# Designing a minibinder against archaeal ribosomal protein uL6

The target is uL6, a protein of the archaeal large ribosomal subunit. Its site spans two helical stretches and the neighbouring strands and loops, mixing hydrophobic surface with charged side chains.

Target sequence: MVKIAFFKEELEIPDGVKVTLEGNHQIRVKGPNGNIKKDFSHIRGIKVSVKDKKVIFSTNFPKSGTLALTKTVVSIINNLIIGVQTNYKYVSKIAYSHFPCSIRIDKKNKRLFVENFLGERAPRSSKYPDNVKVELKGDDVYFIGPDKELLGQSAANVKMACKIRKKDPRVFQDGVYLYKKQLGEEVFWEIT

Starting binder, 63 residues: SEDEYIDILVELLEEREKVRTPEDYDELLDFIEEARKYMFSIVKDPYIRNFINLIIPYIMAGP

Computed backbone of the complex, before any changes:
């Protein structure tokens, strides 16, 4: 177990981005392409401040678990700072072999319905959060927004809704699978 | 026992870093679902629940 008396990390706030603390538990990240509030409810001993174009995270004598979670929060905020400048796009592929299936988007209720999955009468469904925009382009499902963790979660949720649990997966490969991650139009990850 | 959620979140972060194959990722997602259910069964403080909901999407997004 590594013991640390003091941990501090800073994130630079680029021009065009504003980061504000709202109350004791909330941080708002605002940029030209997003305005996102996160509730980073208290881990005892973490201190967050905004000063001189920096977001400053510090903690004294953290337990190893607290340190790991603090570093995770730093990563989440850094990714938001990037995403509110240029939105992320996560792209999933609709795959089927025998039963053509399709996705219907219910924007009012923020749900995706995968219809005719494996020929099933009841559609498979999943939710996506308010800050995620969903678009269909052919066999591709786009998840778009400033918060890439929520894009990843949205892609994972529809993938899990289409999971084949009672059949041999070597025979049945139908599903909705994340295959590409973009920052704006720049691809930074693609499965091969 | 209410602090148990920290240990569970750390374990999820560690398992996230071990993912190498699609099968590993499927196992992680199953584990996350069970872990989330358990953590919310023992944690009732709304501030802690909000924090869990902040971290889970990061883990679910995968490496």
């Amino acid at each position: 177990m590594v013991k640390i008396a003091f941990f501090k990390e800073e994130l630079e706030i680029p021009d065009g981005v504003k980061v504000t603390l709202e109350g004791n538990h909330q941080i708002r990240v605002k940029g030209p392409n997003g305005n996102i509030k996160k509730d980073f409810s208290h881990i005892r001993g973490i201190k967050v401040s905004v000063k001189d174009k920096k977001v400053i995270f510090s903690t004294n004598f953290p337990k190893s678990g607290t340190l790991a979670l603090t570093k995770t929060v730093v990563s989440i905020i850094n990714n938001l700072i990037i995403g509110v400048q240029t939105n992320y796009k996560y792209v999933s592929k609709i795959a089927y072999s025998h039963f053509p299936c399709s996705i219907r988007i219910d924007k009012k209720n923020k749900r995706l319905f995968v219809e005719n999955f494996l020929g099933e009468r009841a559609p498979r469904s999943s939710k996506y959060p308010d800050n995620v925009k969903v678009e269909l382009k052919g066999d591709d499902v786009y998840f778009i927004g400033p918060d890439k963790e929520l894009l990843g979660q949205s892609a994972a949720n529809v993938k899990m809704a289409c999971k084949i649990r009672k059949k041999d997966p070597r025979v049945f490969q139908d599903g909705v699978y994340l295959y590409k991650k973009q920052l704006g139009e720049e691809v930074f990850w693609e499965i091969t | 026992s209410e602090d148990e959620y920290i240990d569970i979140l750390v374990e999820l972060l560690e398992e996230r870093e071990k993912v190498r194959t699609p099968e590993d990722y499927d196992e992680l997602l199953d584990f996350i679902e069970e872990a989330r259910k358990y953590m919310f069964s023992i944690v009732k403080d709304p501030y802690i629940r909000n924090f869990i909901n902040l971290i889970i999407p990061y883990i679910m997004a995968g490496p």

All structures and binding changes here are computed, not measured. Each round mutates the binder and compares it with the running best, initially the starting design.

## Round 1: leucine in place of Tyr58

Tyr58, in the binder's third helix, lies against target Thr72, Ser75, Ile76 and Glu149. The mutant is predicted to bind far worse and is dropped. No reliable pose emerges, but leucine may be too small to replace the ring.

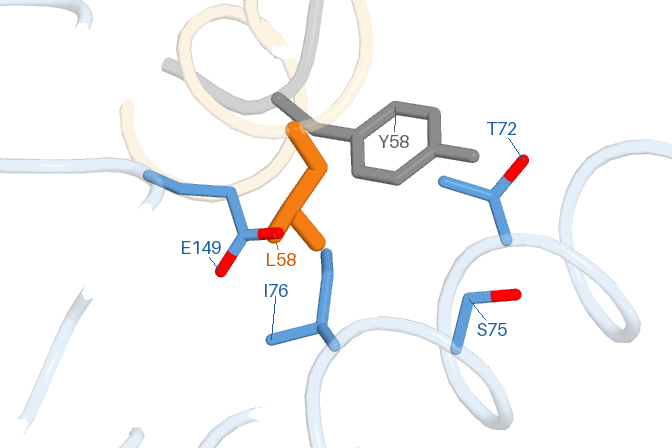
Leucine at 58, overlaid on the earlier pose near target Thr72, Ile76 and Glu149, with the old side chain gray, the new orange and the target blue. Throughout, dashed lines are the polar contacts of just the one model drawn; the text goes by what most predictions agree on, which may be fewer bonds.

## Round 2: proline in place of Phe51

Phe51, also in helix 3, contacts target Ile43, Leu69 and Val73. Predicted binding hardly changes, so phenylalanine stays. Proline touches target His42 and Ile43, while shifted helix 1 contacts may compensate for the missing ring.

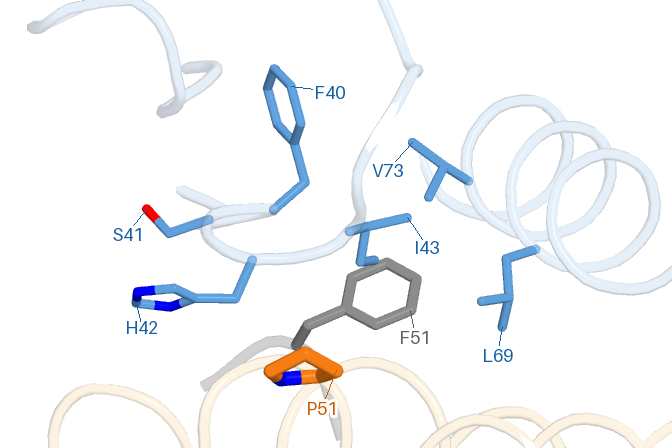
Proline at 51 with target His42, Ile43, Leu69 and Val73.

## Round 3: isoleucine in place of Leu13

Leu13, in helix 1, only grazes target Ala68, Leu69 and Thr72. The variant is predicted to bind about equally and is not kept. Isoleucine settles against target Thr72, but contacts lost elsewhere may cancel any benefit.

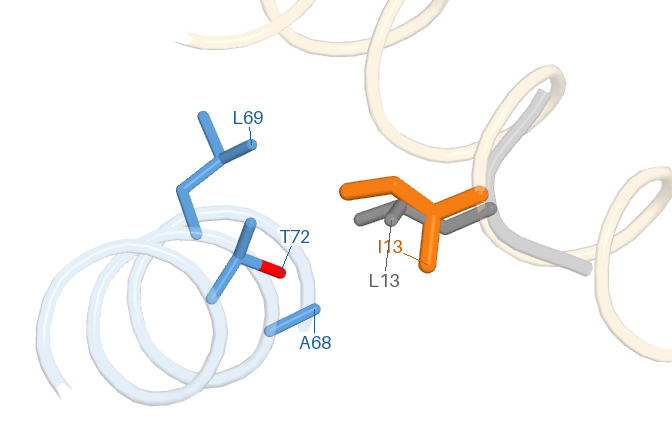
Isoleucine at 13 with target Ala68, Leu69 and Thr72.

## Round 4: lysine in place of Glu14, glutamate in place of Ala61

Glu14, in helix 1, has no stable target contact; Ala61, ending helix 3, touches target Gly152. This pair is predicted to bind better and becomes the running best.

Glu61 hydrogen-bonds to target Tyr90, forms a salt bridge and backbone hydrogen bond with Lys181, and rests against Lys148, Glu149 and Gly152. Lys14 remains unengaged. An acid suits the nearby lysines, though neither mutation is tested alone.

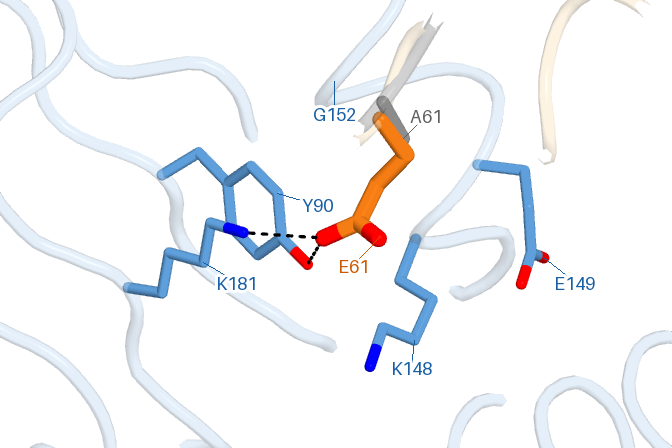
Glutamate at 61 with target Tyr90, Lys148 and Lys181.

## Round 5: tyrosine in place of Leu9, lysine in place of Tyr58

Leu9, in helix 1, touches target Leu69, while Tyr58 covers target Thr72, Ser75, Ile76 and Glu149. Predicted binding is far worse, and both mutations are discarded.

Tyr9 hydrogen-bonds to target Thr72. Lys58 bonds with target Ser75 and Glu149 but leaves Ile76. These new polar bonds may not repay the lost hydrophobic packing.

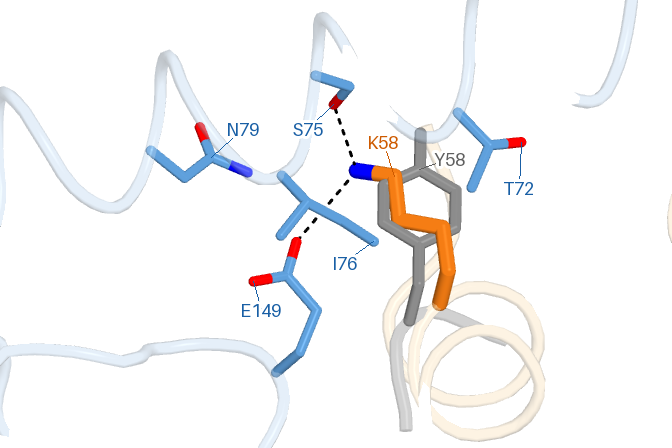
Lysine at 58 with target Ser75, Ile76 and Glu149.

## Round 6: leucine in place of Val10, valine in place of Leu13

In helix 1, Val10 contacts target Gly65, and Leu13 brushes target Leu69 and Thr72. The pair is predicted to bind far worse and is dropped. Without a dependable pose, the cause remains unclear.

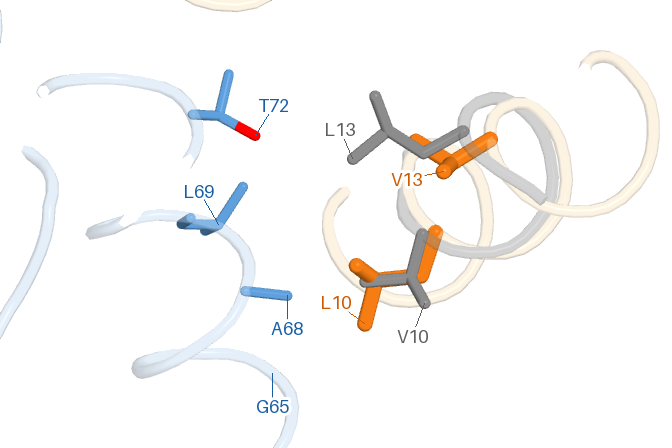
Leucine at 10 and valine at 13 with target Gly65, Leu69 and Thr72.

## Round 7: glutamate in place of Asp26, tyrosine in place of Phe51

Asp26, in helix 2, forms a salt bridge with target Lys159; Phe51 now contacts target Phe40, Ile43, Leu69 and Val73. Much worse binding is predicted, leaving the running best unchanged.

Glu26 preserves the bridge, but Tyr51 loses target Phe40 and Ile43. Its hydroxyl may suit this hydrophobic patch poorly, although Glu26 could also contribute.

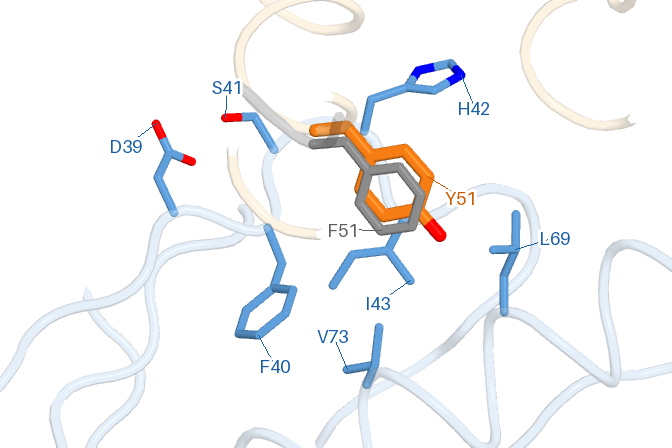
Tyrosine at 51 with target Phe40, Ile43, Leu69 and Val73.

## Round 8: methionine in place of Leu29, leucine in place of Glu61

Leu29, in helix 2, touches target Ala156, Lys159 and Met160; Glu61 bonds with target Tyr90 and Lys181. The variant is predicted to bind far worse and is set aside.

Met29 retains only target Met160, and Leu61 touches target Tyr90 and Lys148 without polar bonds. Either loss could matter.

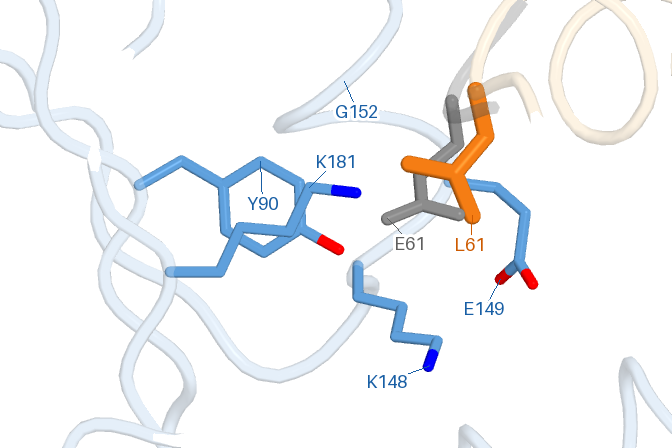
Leucine at 61 with target Tyr90, Lys148 and Lys181.

## Round 9: tyrosine in place of Ile6, tryptophan in place of Phe51

Ile6, in helix 1, contacts target Ile43, Gly65 and Leu69, beside Phe51 on the hydrophobic patch. Predicted binding is worse, so neither mutation stays.

Tyr6 hydrogen-bonds to target Thr66, and Trp51 trades target Phe40 for His42. Binder Leu9 and Ile55 lose contacts, suggesting that the larger rings displace their neighbours.

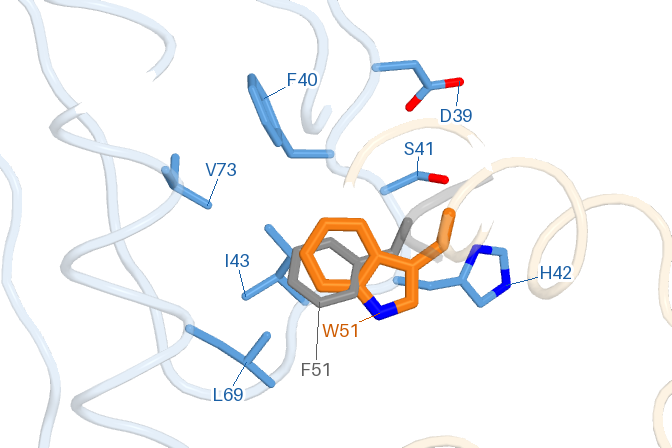
Tryptophan at 51 with target Phe40, His42 and Leu69.

## Round 10: glutamate in place of Ile6, leucine in place of Ile59

Ile6 touches target Ile43, Gly65 and Leu69; Ile59, in helix 3, has no lasting target contact. The pair is predicted to bind better and is carried forward.

Glu6 keeps only target Leu69, and Leu59 stays unengaged. Binder Val10 and Leu13 gain target Leu69 and Ala68, respectively, so helix 1 may sit more favorably. Neither mutation can be credited separately.

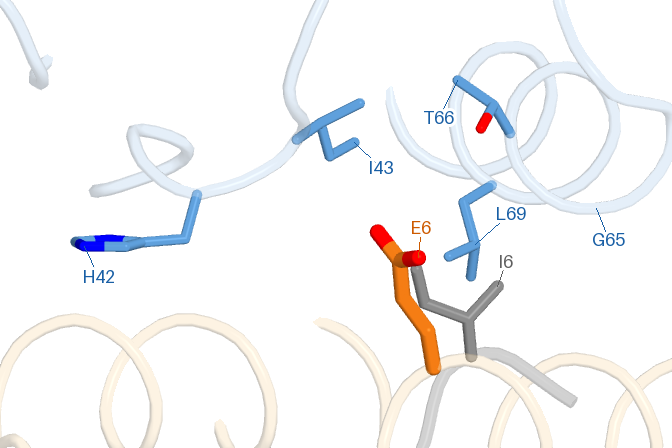
Glutamate at 6 with target Gly65, Thr66 and Leu69.

## Round 11: tyrosine in place of Leu9, tyrosine in place of Asp26

Leu9 rests on target Leu69, and Asp26 pairs with target Lys159. This combination is predicted to bind far worse and is discarded.

Tyr9 again hydrogen-bonds to target Thr72 and, as in round 5, binder Val10 loses target Gly65. Tyr26 touches target Lys159 and Tyr177 without a salt bridge. Crowding along helix 1 and the lost charge pair are both plausible causes.

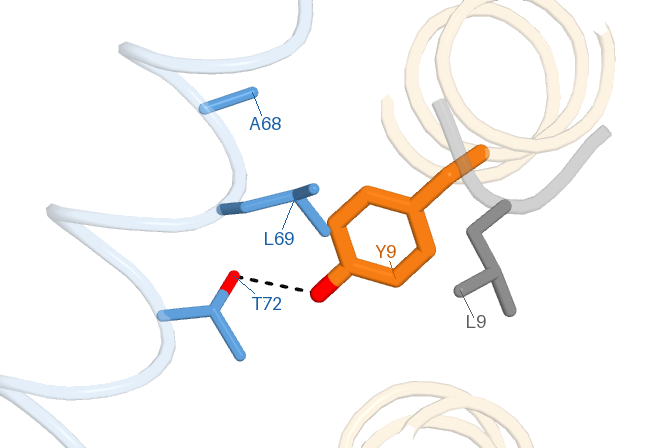
Tyrosine at 9 with target Ala68, Leu69 and Thr72.

## Round 12: lysine in place of Phe31

Phe31, in helix 2, makes no steady contact with the target. The mutant is predicted to bind better and becomes the running best. Lysine makes none either, so contacts cannot explain the gain; a polar side chain may suit the binder's own surface.

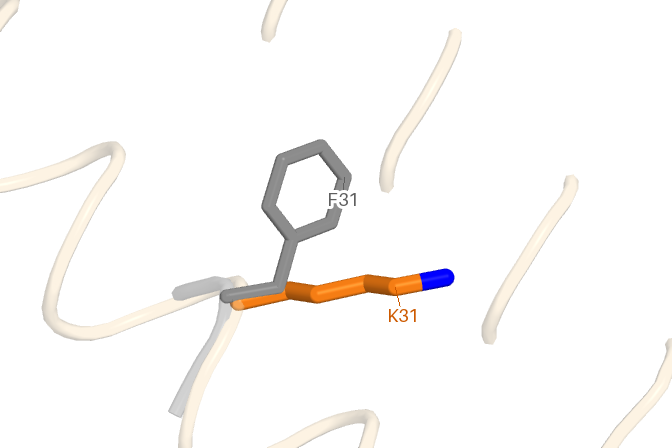
Lysine at 31, with no target residue close enough to draw.

## Round 13: isoleucine in place of Val10

Val10 now lies against target Gly65 and Leu69. Predicted binding is essentially unchanged, and valine stays. Isoleucine touches the same residues, so its extra carbon apparently adds little.

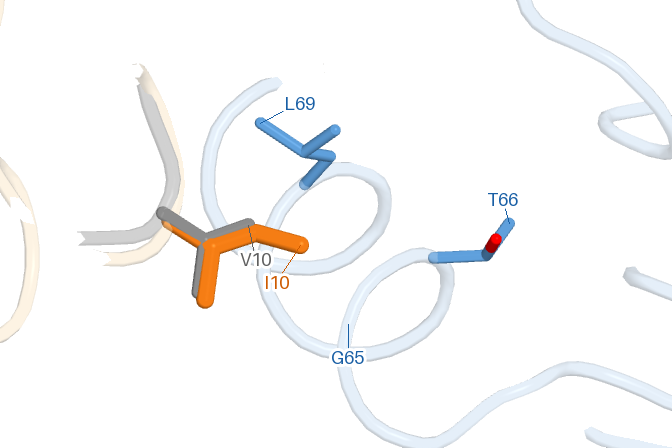
Isoleucine at 10 with target Gly65, Thr66 and Leu69.

## Round 14: methionine in place of Pro57, alanine in place of Glu61

Pro57, in helix 3, nestles against target Glu149, Leu150 and Gln153; Glu61 bonds with target Tyr90 and Lys181. Far worse binding is predicted, and the pair is dropped.

Met57 loses target Glu149. Ala61 keeps the backbone bond to target Lys181 but loses the side-chain bonds. This round alone cannot separate the two effects.

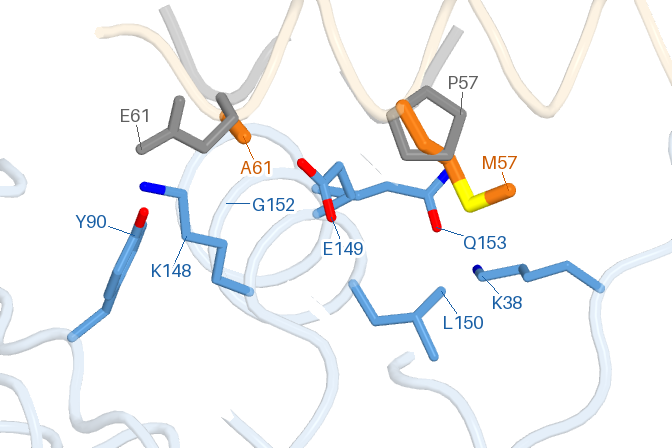
Methionine at 57 and alanine at 61 with target Tyr90, Glu149, Leu150 and Gln153.

## Round 15: isoleucine in place of Leu29, serine in place of Asn50

Leu29 contacts target Ala156 and Met160; Asn50, in helix 3, hydrogen-bonds to target Asp39. The variant is predicted to bind worse and is not retained.

Ile29, like Met29 earlier, loses target Ala156, and Ser50 scarcely reaches target Asp39. Leucine's shape and asparagine's length may both matter.

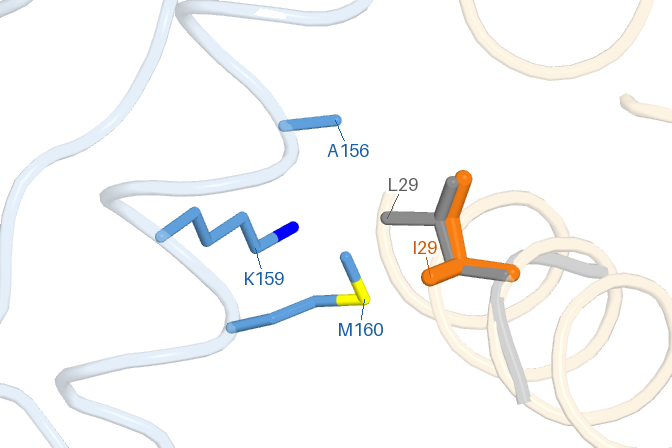
Isoleucine at 29 with target Ala156, Lys159 and Met160.

## Round 16: lysine in place of Arg20, alanine in place of Glu61

Arg20, in a loop, has no persistent target contact; Glu61 bonds with target Tyr90 and Lys181. Predicted binding stays about level, and the running best stands.

Lys20 is unengaged, and Ala61 touches only target Gly152. Unless Lys20 compensates, Glu61 matters less than its bonds suggest, which points toward Met57 in round 14.

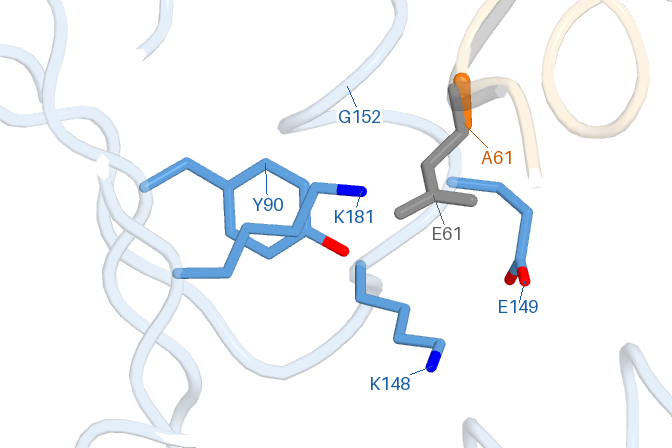
Alanine at 61 with target Tyr90, Gly152 and Lys181.

## Round 17: methionine in place of Ile48, leucine in place of Pro57

In helix 3, Ile48 touches target His42, and Pro57 meets target Glu149, Leu150 and Gln153. The pair is predicted to bind far worse and is discarded.

Met48 merely skims target Ser41, and Leu57 keeps only target Gln153. Proline's compact ring or backbone constraint may position this end of the helix, although Met48 could share responsibility.

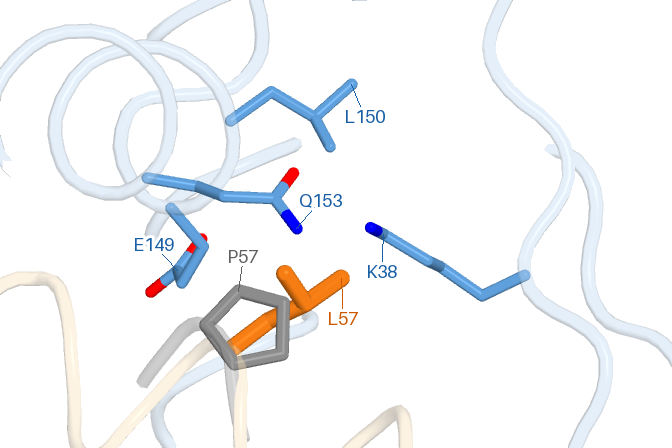
Leucine at 57 with target Glu149, Leu150 and Gln153.

## The final design

The overall best comes from round 12 and carries Glu6, Lys14, Lys31, Leu59 and Glu61. It is predicted to bind far better than the start. In its confidently modelled interface, Glu6 also hydrogen-bonds to target Thr66.

Final sequence: SEDEYEDILVELLKEREKVRTPEDYDELLDKIEEARKYMFSIVKDPYIRNFINLIIPYLMEGP

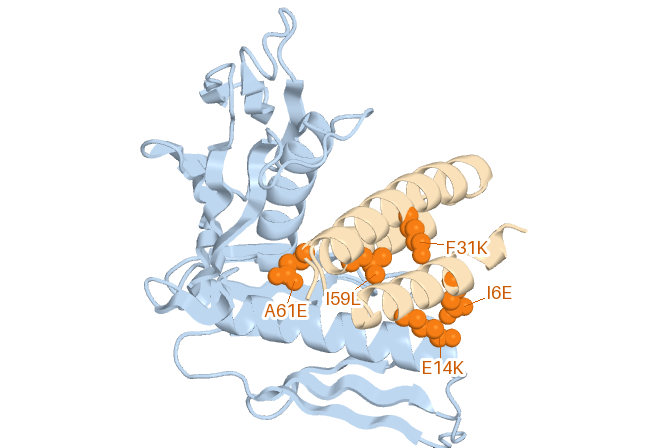
The final complex, with the target pale blue, the binder pale orange and the mutated side chains as orange spheres.

## What this target wants

Binder helix 3 carries most of the modelled interface. The predictions favor tyrosine at 58 against target Thr72, Ile76 and Glu149, and compact proline at 57 against target Leu150 and Gln153. At 51, phenylalanine suits target Ile43 and Leu69, though proline is tolerated. Binder Leu54 covers target Phe40 and Ile76 but is never varied.

On the other helices, the predictions favor modest aliphatic side chains at 9, 10 and 13 along the target helix bearing Leu69, and leucine at 29 against target Ala156 and Met160. Polar pairs surround this packing: binder Asp26 and the unvaried Asp30 meet target Lys159 and Lys163, and binder Asn50 meets target Asp39. Glutamate fits at 6 and 61, although alanine can serve at 61. Away from the interface, lysine is favored over phenylalanine at 31.

The predictions argue against replacing Tyr58 or Pro57, placing tyrosine at 9, or enlarging the ring at 51, though most of that evidence comes from paired mutations. Extra hydrogen bonds do not reliably improve predicted binding when existing packing is disturbed.